Mutations in a minibinder against a Clostridiaceae diphosphokinase

The surface covered by the binder consists mostly of loops, with parts of nearby strands and helices, and mixes charged and nonpolar side chains. It belongs to 2-amino-4-hydroxy-6-hydroxymethyldihydropteridine diphosphokinase from Clostridiaceae, an enzyme of folate synthesis. All structures and effects on binding described here come from computation, not experiment.

Target sequence: MNKIYLGLGSNIGDTKINIETAISLLSKKINIKDKSSYYETEPVGFKDQPWFLNIVIEGETDLRVEELLNFTQSVENDMKRVKTFLNGPRIIDVDILLYNDVNIVSERLNVPHPRMHERAFVMVPLFELSKDLRINNMLIQDIIKNLKGKETIKRVW

Starting binder sequence: QSYTERLFEKLGALAKRMGLDMSEFIQAVAKRLLETDPDYGSYDVEMVAQAIVQVARELGVTDEVEFTPEEMKLLVRFVFRELYRRLRW

Co-folded model of the target and the binder:
Amino acid sequence: MNKIYLGLGSNIGDTKINIETAISLLSKKINIKDKSSYYETEPVGFKDQPWFLNIVIEGETDLRVEELLNFTQSVENDMKRVKTFLNGPRIIDVDILLYNDVNIVSERLNVPHPRMHERAFVMVPLFELSKDLRINNMLIQDIIKNLKGKETIKRVW
Amino acid sequence: QSYTERLFEKLGALAKRMGLDMSEFIQAVAKRLLETDPDYGSYDVEMVAQAIVQVARELGVTDEVEFTPEEMKLLVRFVFRELYRRLRW
């Protein structure tokens, strides 16, 4: 059993339905333990884009990290399908934020991402789920205290 | 079939003519923009729209496949989302 945190985001179509559909698909191989509130997040630097809807979920899985990445990518790909063709546009992002307390650096995946601690769209909902995590050798409480861009997100439900 | 689903189907068919799926096309456009203008926040709608047309042309899409204003708006949004996804970290 590996403890994981996943970030989910969508800014195309019905974003809440997209996230809930992704959670349902993820639950096929992930035991979902907790979910943050939903947050609307400004895509900083891209002001003409619709705001994202973001959430972080906590779960457990028997999947190794490479298998987990293949699975989350399969969820993203499955949600690209439209009735009459395959591989439509991406409507959901599923990011692996943490995998146990391991640092993973590879061509395919950086977990935790080296700049994750600077990103309100993941750190704020993540902090909602756990007050005592350590991210990139920093306590999450200290990260949140110093975090810039908190004004670019809004809890919505 | 909803309007949104019809738009996605039409854009997917355009991507197939280029030998790509929609995700691959969007990534190719984003990659082109990053290679020529890597500065975060320097992209505007017109730059992205021009890049979409340029990449489509290079992949062999001709006047037979015209982007309606709504198709272009959606493609531009997809490209901006991919740029944001790559640059947000």

Each design adds mutations to the reference, the best binder so far, and is compared with it. Mutated residues always belong to the binder. The initial reference is the 89-residue starting binder, which has no reliable placement on the target, so its contacts cannot be assigned.

Design 1 combines L83->I in helix 4 with W89->Q at the binder's C-terminus. The pair leaves the predicted hold on the target looser than that of the reference. Placement remains uncertain, and although glutamine gives up a large aromatic surface, neither mutation can be singled out.

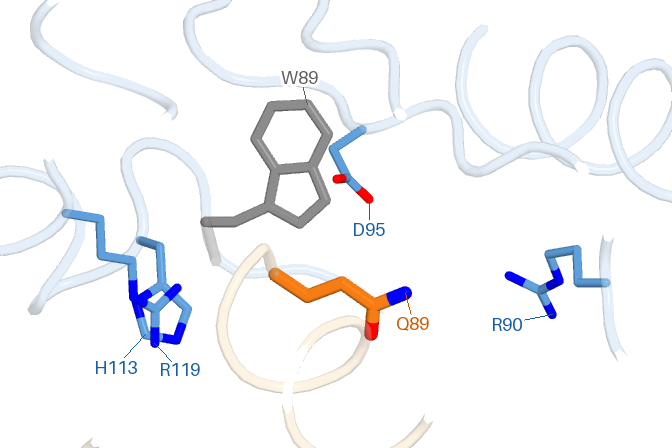
W89->Q near target R90, D95, H113 and R119, with the old binder laid onto the new pose; in close-ups the old side chain is gray, the new one orange and target residues blue. These views use one predicted model apiece and draw its polar contacts as dashes; only those that persist from model to model count as bonds in the text.

Design 2 carries L87->M and R88->Q, neighbors in helix 4 with no assigned partners. The predicted verdict is that they destabilize binding. The binder becomes less positively charged, but without a dependable pose the cause stays open.

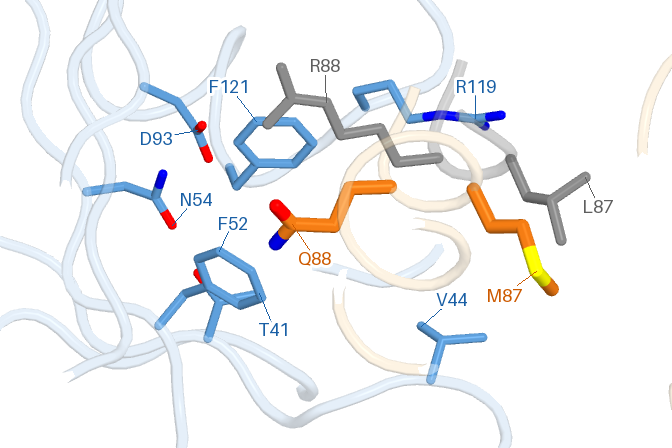
L87->M and R88->Q, with target V44, F52, D93, R119 and F121.

Design 3 introduces lysines through E9->K in helix 1 and F80->K in helix 4. Relative to the reference, they weaken the predicted association. The model again finds no firm placement, so contacts offer no explanation.

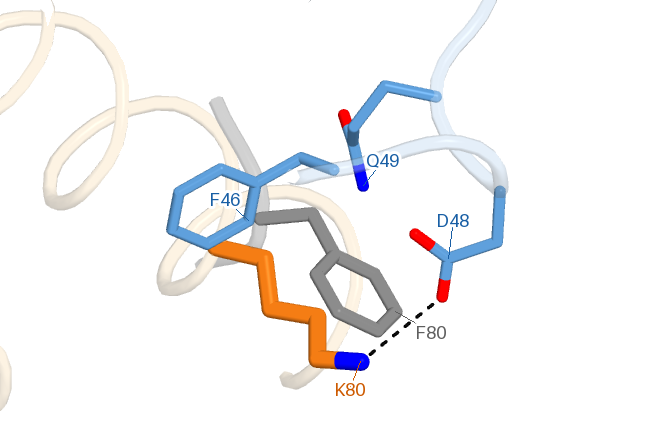
F80->K, with target F46, D48 and Q49.

Design 4 lengthens an acidic side chain in the loop after helix 1, D21->E. With it in place, predicted binding is about the same as for the reference. E21 only grazes target N87, consistent with a conservative change at the edge of the interface, and it is not retained.

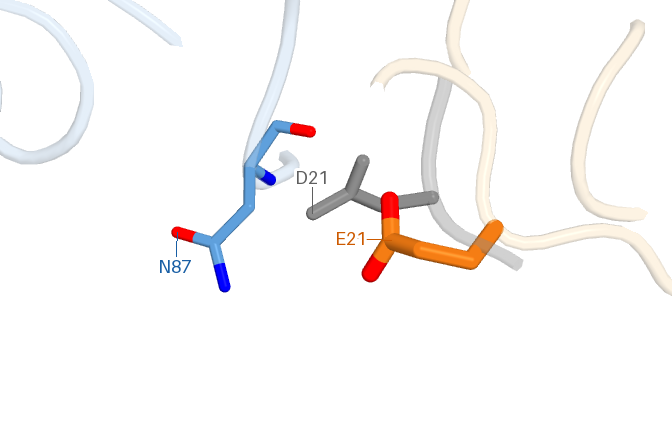
D21->E beside target N87, with the old binder laid onto the new pose.

Design 5 replaces aromatic residues of helix 4 through F78->L and F80->E. According to the prediction, it binds worse than the reference. Loss of ring surface or the added charge could be responsible, but the pose is too uncertain to say.

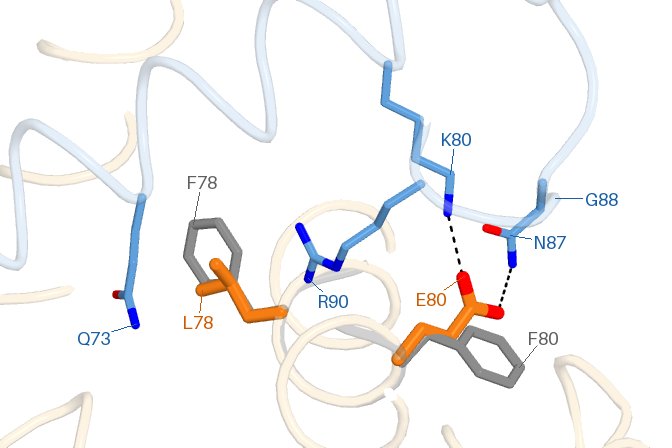
F78->L and F80->E near target K80, N87, G88 and R90, with the old binder laid onto the new pose.

Design 6 shortens an acidic side chain of helix 4, E82->D. This loosens the predicted hold on the target. No contacts can be assigned, though aspartate has less reach than glutamate and generally suits a helix less well.

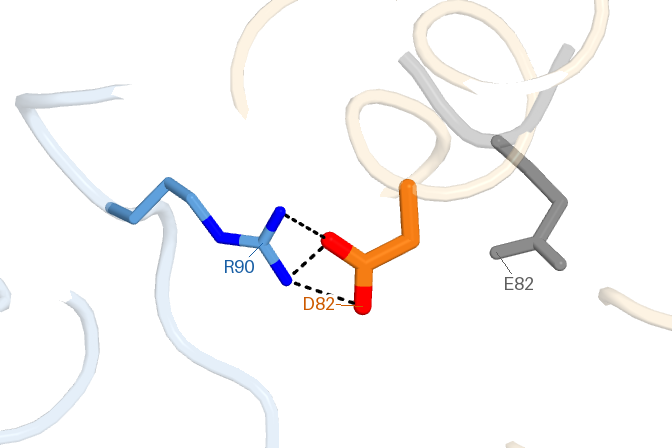
E82->D beside target R90, with the old binder laid onto the new pose.

Design 7 changes the helix 4 phenylalanine at position 80 alone, F80->N. The mutation is predicted to destabilize binding. The pose is still unresolved, but lysine, glutamate and asparagine here have all appeared in poorer designs, which suggests a preference for the nonpolar ring.

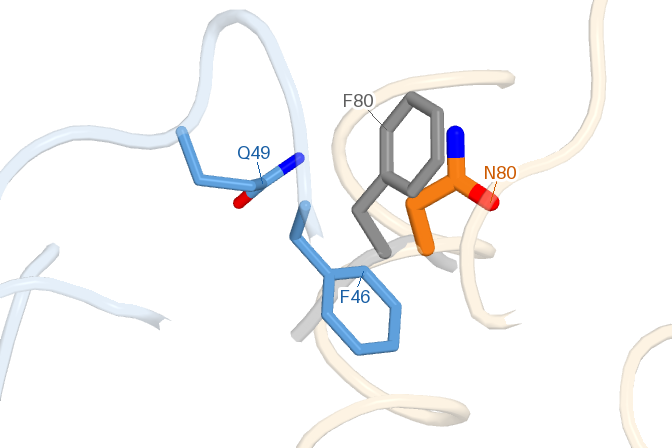
F80->N, with target F46 and Q49.

Design 8 removes the charge at loop position 21 with D21->S. Relative to the reference, the modelled association weakens. Since glutamate is tolerated, an acidic group may be useful here, although no reliable contact supports that inference.

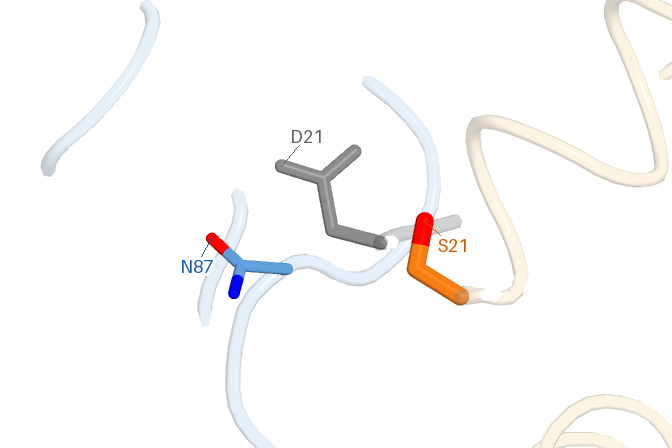
D21->S, with target N87.

Design 9 exchanges a helix 1 glutamate for an aromatic residue, E9->Y. With this mutation, predicted binding is stronger than for the starting binder, and design 9 becomes the reference. The binder now has a defined placement, yet Y9 makes no persistent contact with the target, so the benefit may be indirect.

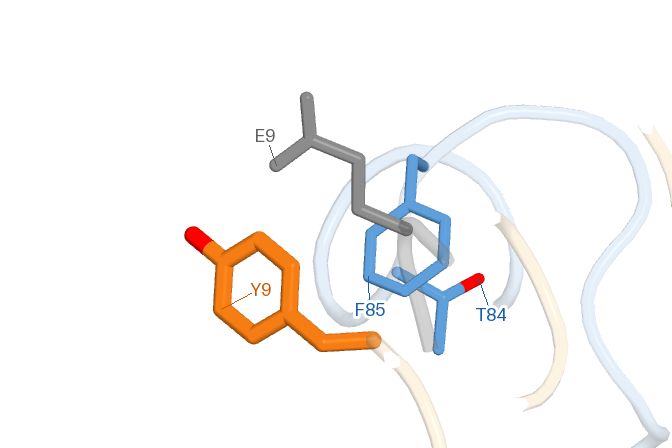
E9->Y, with target T84 and F85.

Design 10 pairs F80->I with L87->F in helix 4. In the reference, binder F80 rests against target F46, which binder L87 only brushes. According to the prediction, the variant binds far worse, and its placement is no longer reliable. Isoleucine is nonpolar but lacks a flat ring, so shape may matter at position 80, though the added bulk at 87 could also be responsible.

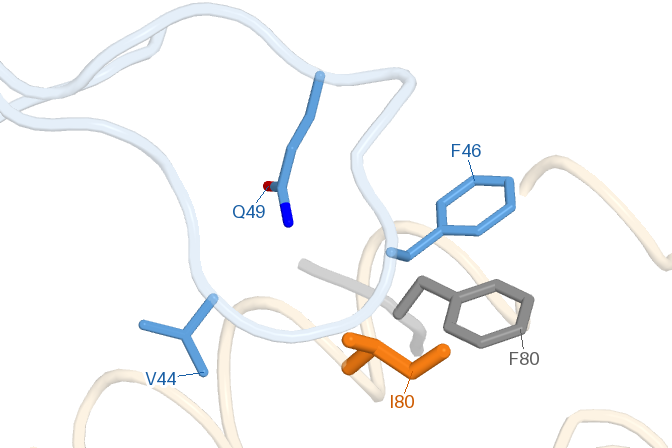
F80->I, with target V44, F46 and Q49.

Design 11 combines Y40->D in a loop with R81->F in helix 4. Binder Y40 lies against target F46 and hydrogen-bonds to the backbone of target V44. Binder R81 contacts target N11 and I12, with hydrogen bonds to N11 and the R90 backbone. The pair leaves the predicted hold far tighter, making design 11 the reference.

F81 now nestles among target I12, F52, R90, I91, I92 and D93, while D40 forms a salt bridge with target K47. Binder T4 also gains a hydrogen bond to target D14, and binder S42 meets target G45 and K47. The largely nonpolar pocket plausibly suits a phenyl ring better than a charged arginine, but the credit cannot be divided between the mutations.

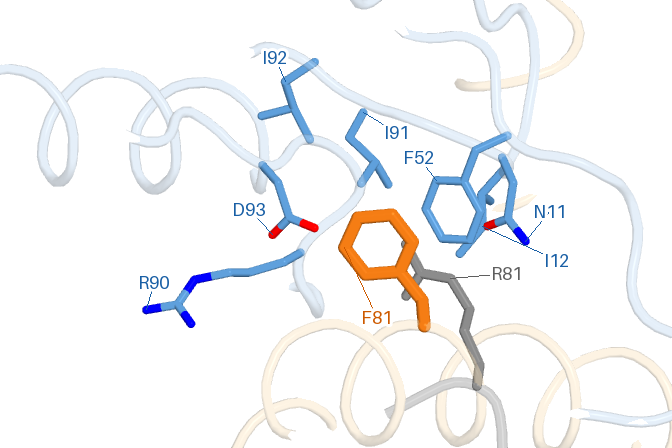
R81->F, with target N11, I12, F52, R90, I91, I92 and D93.

Design 12 carries F78->I and E82->W in helix 4. Binder F78 sits against target I12 and P89, and binder E82 has marginal contact with target R90. The predicted verdict is a large destabilization of binding. I78 keeps P89 but loses I12, and W82 gains no real grip on R90. Binder Y3 and T4 also lose their hydrogen bonds to target D14. The smaller residue at 78 may leave a gap, or the tryptophan may disturb how the binder sits.

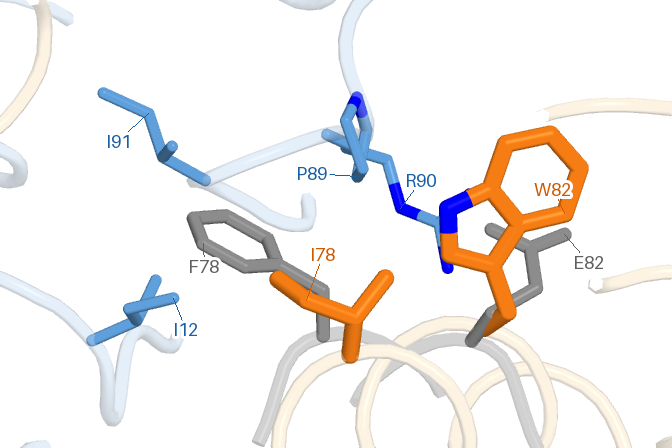
F78->I and E82->W, with target I12, P89, R90 and I91.

Design 13 makes the single loop mutation D44->A, at a residue that lies against target K47. Relative to the reference, it greatly weakens the predicted association. The binder shifts: A44 touches target D48 and Q49 and makes backbone hydrogen bonds with K47 and D48, while binder Y3 and T4 lose their backbone bonds to target D14. The aspartate may help hold the loop in a position compatible with those distant contacts.

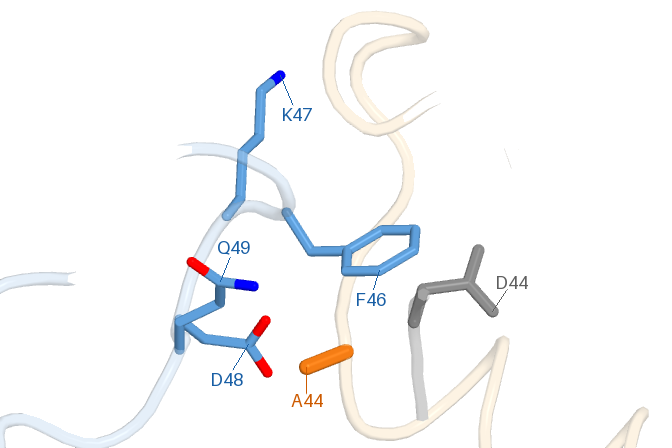
D44->A, with target F46, K47, D48 and Q49.

Design 14 combines L11->Y in helix 1 with F81->N in helix 4. Binder L11 contacts target F85 and P89, and binder F81 fills the pocket around target I12, F52 and I91. With both mutations in place, predicted binding is weaker than for the reference. Y11 keeps P89 and trades F85 for G88. N81 hydrogen-bonds to target N11 but retains only I12 of the pocket contacts. As with arginine, polar bonding seems a poor substitute for filling this space, although the tyrosine may share the cost.

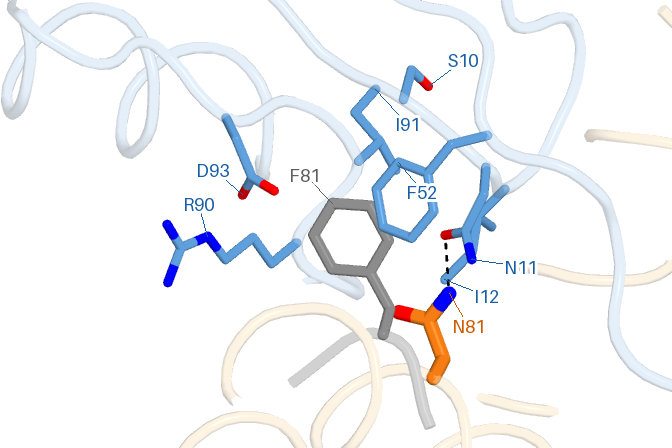
F81->N, with target S10, N11, I12, F52, R90, I91 and D93.

Design 15 pairs G12->S in helix 1 with R88->L in helix 4. Binder G12 scarcely reaches target F85, whereas binder R88 forms salt bridges with target D93 and D95, leans on F121 and bonds through its backbone to R119. According to the prediction, the variant binds far worse than the reference. L88 keeps the F121 and R119 contacts but cannot pair with the aspartates, S12 finds no lasting partner, and the binder's N-terminal backbone bonds to target D14 disappear. Leaving the acidic patch without a countercharge is the likeliest cause, though it is not tested alone.

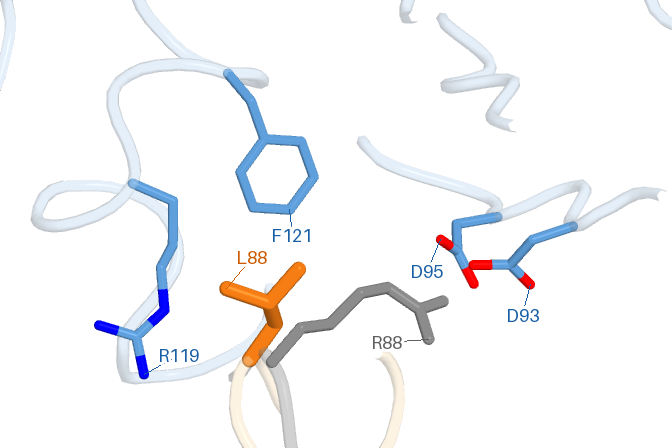
R88->L, with target D93, D95, R119 and F121.

Design 16 carries R77->H and Y84->D in helix 4. Binder R77 hydrogen-bonds to the backbone of target N11 and touches P50, while binder Y84 lies against target P43, F46 and F52. The pair leaves the predicted hold tighter, and design 16 becomes the reference.

H77 keeps the contacts of the arginine, adds a hydrogen bond to the N11 side chain and settles against N11 and I12. D84 retains only F52 and sits near the like charge of target D93, which is hard to read as a benefit. Elsewhere, binder S2, S23 and E82 gain polar contacts with target D14, K80 and R90, respectively, while the bridge from binder D40 to target K47 is lost. The compact histidine and these new bonds may outweigh the losses.

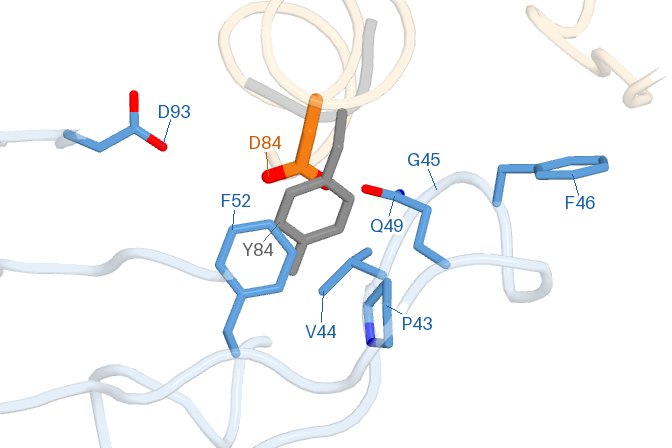
Y84->D, with target P43, V44, F46, Q49, F52 and D93.

Design 17 alters helix 1 through Y3->K and F8->N. Binder Y3 touches target G13 and bonds through its backbone to D14, and binder F8 is surrounded by target K80, V82, F85, G88 and I91. The pair is predicted to destabilize binding greatly. K3 preserves the contacts of the tyrosine, but N8 reaches only V82. This points to the loss of nonpolar packing at position 8 as the probable cause.

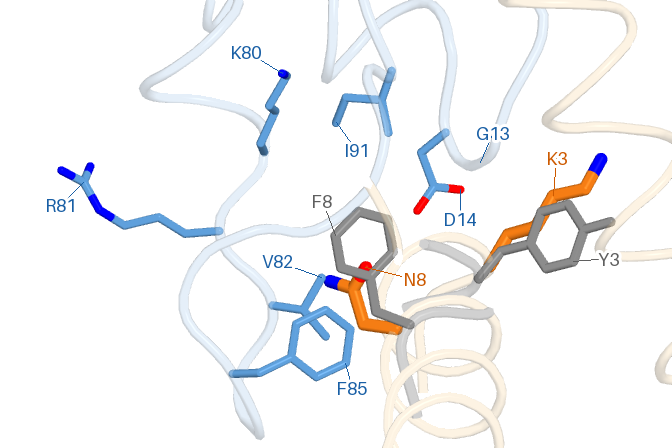
Y3->K and F8->N, with target G13, D14, K80, V82, F85 and I91.

Design 18 combines E5->K and F8->H, also in helix 1. Binder E5 rests on target V82 and K83 and forms a salt bridge with the latter, next to the patch covered by binder F8. Relative to the reference, the mutations greatly weaken the predicted association. K5 loses steady contact, as might be expected of a lysine near another lysine. H8 keeps target K80, V82 and I91 but not F85 or G88. Both the charge reversal and the smaller, more polar ring may contribute.

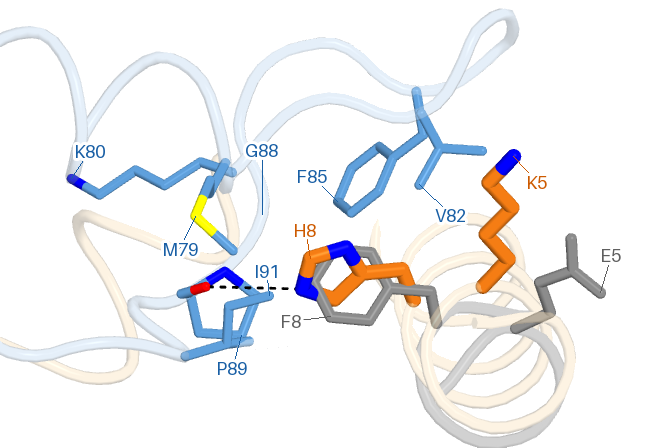
E5->K and F8->H, with target K80, V82, F85, G88, P89 and I91.

The best binder overall is design 16, which carries E9->Y, Y40->D, R77->H, R81->F and Y84->D. It has a confidently modelled interface and is predicted to bind far better than the starting binder.

Final binder sequence: QSYTERLFYKLGALAKRMGLDMSEFIQAVAKRLLETDPDDGSYDVEMVAQAIVQVARELGVTDEVEFTPEEMKLLVHFVFFELDRRLRW

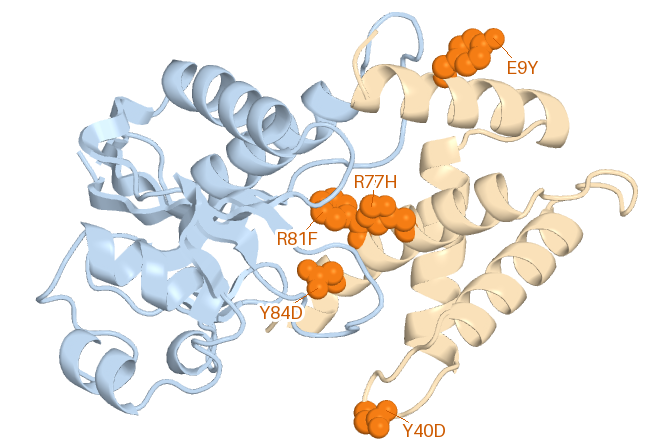
The whole final complex, with the target pale blue, the binder pale orange and side chains that differ from the start as orange spheres.

For this target, the predictions favor aromatic side chains on helices 1 and 4 of the binder. Phenylalanine suits position 81 in the pocket of target I12, F52, I91 and I92, position 8 against target V82, F85 and I91, position 80 on target F46, and position 78 on target I12 and P89. Binder W89 covers another broad patch that includes target L97, M116, F121 and V122.

Around these contacts, the predictions favor complementary polar groups: binder R88 against target D93 and D95, binder E5 against target K83, binder E82 against target R90, and binder H77 bonded to target N11. They also favor keeping binder D21 and D44, and preserving the hydrogen bonds from the binder's N-terminus to target D14, which are lost in several of the poorest designs.

The changes to avoid, on these predictions, are smaller or polar replacements for the aromatic residues, removal of the charge at binder position 88 and its reversal at position 5. Most of these preferences rest on paired mutations, so they are less certain than the single-mutation results at binder positions 9, 21, 44, 80 and 82.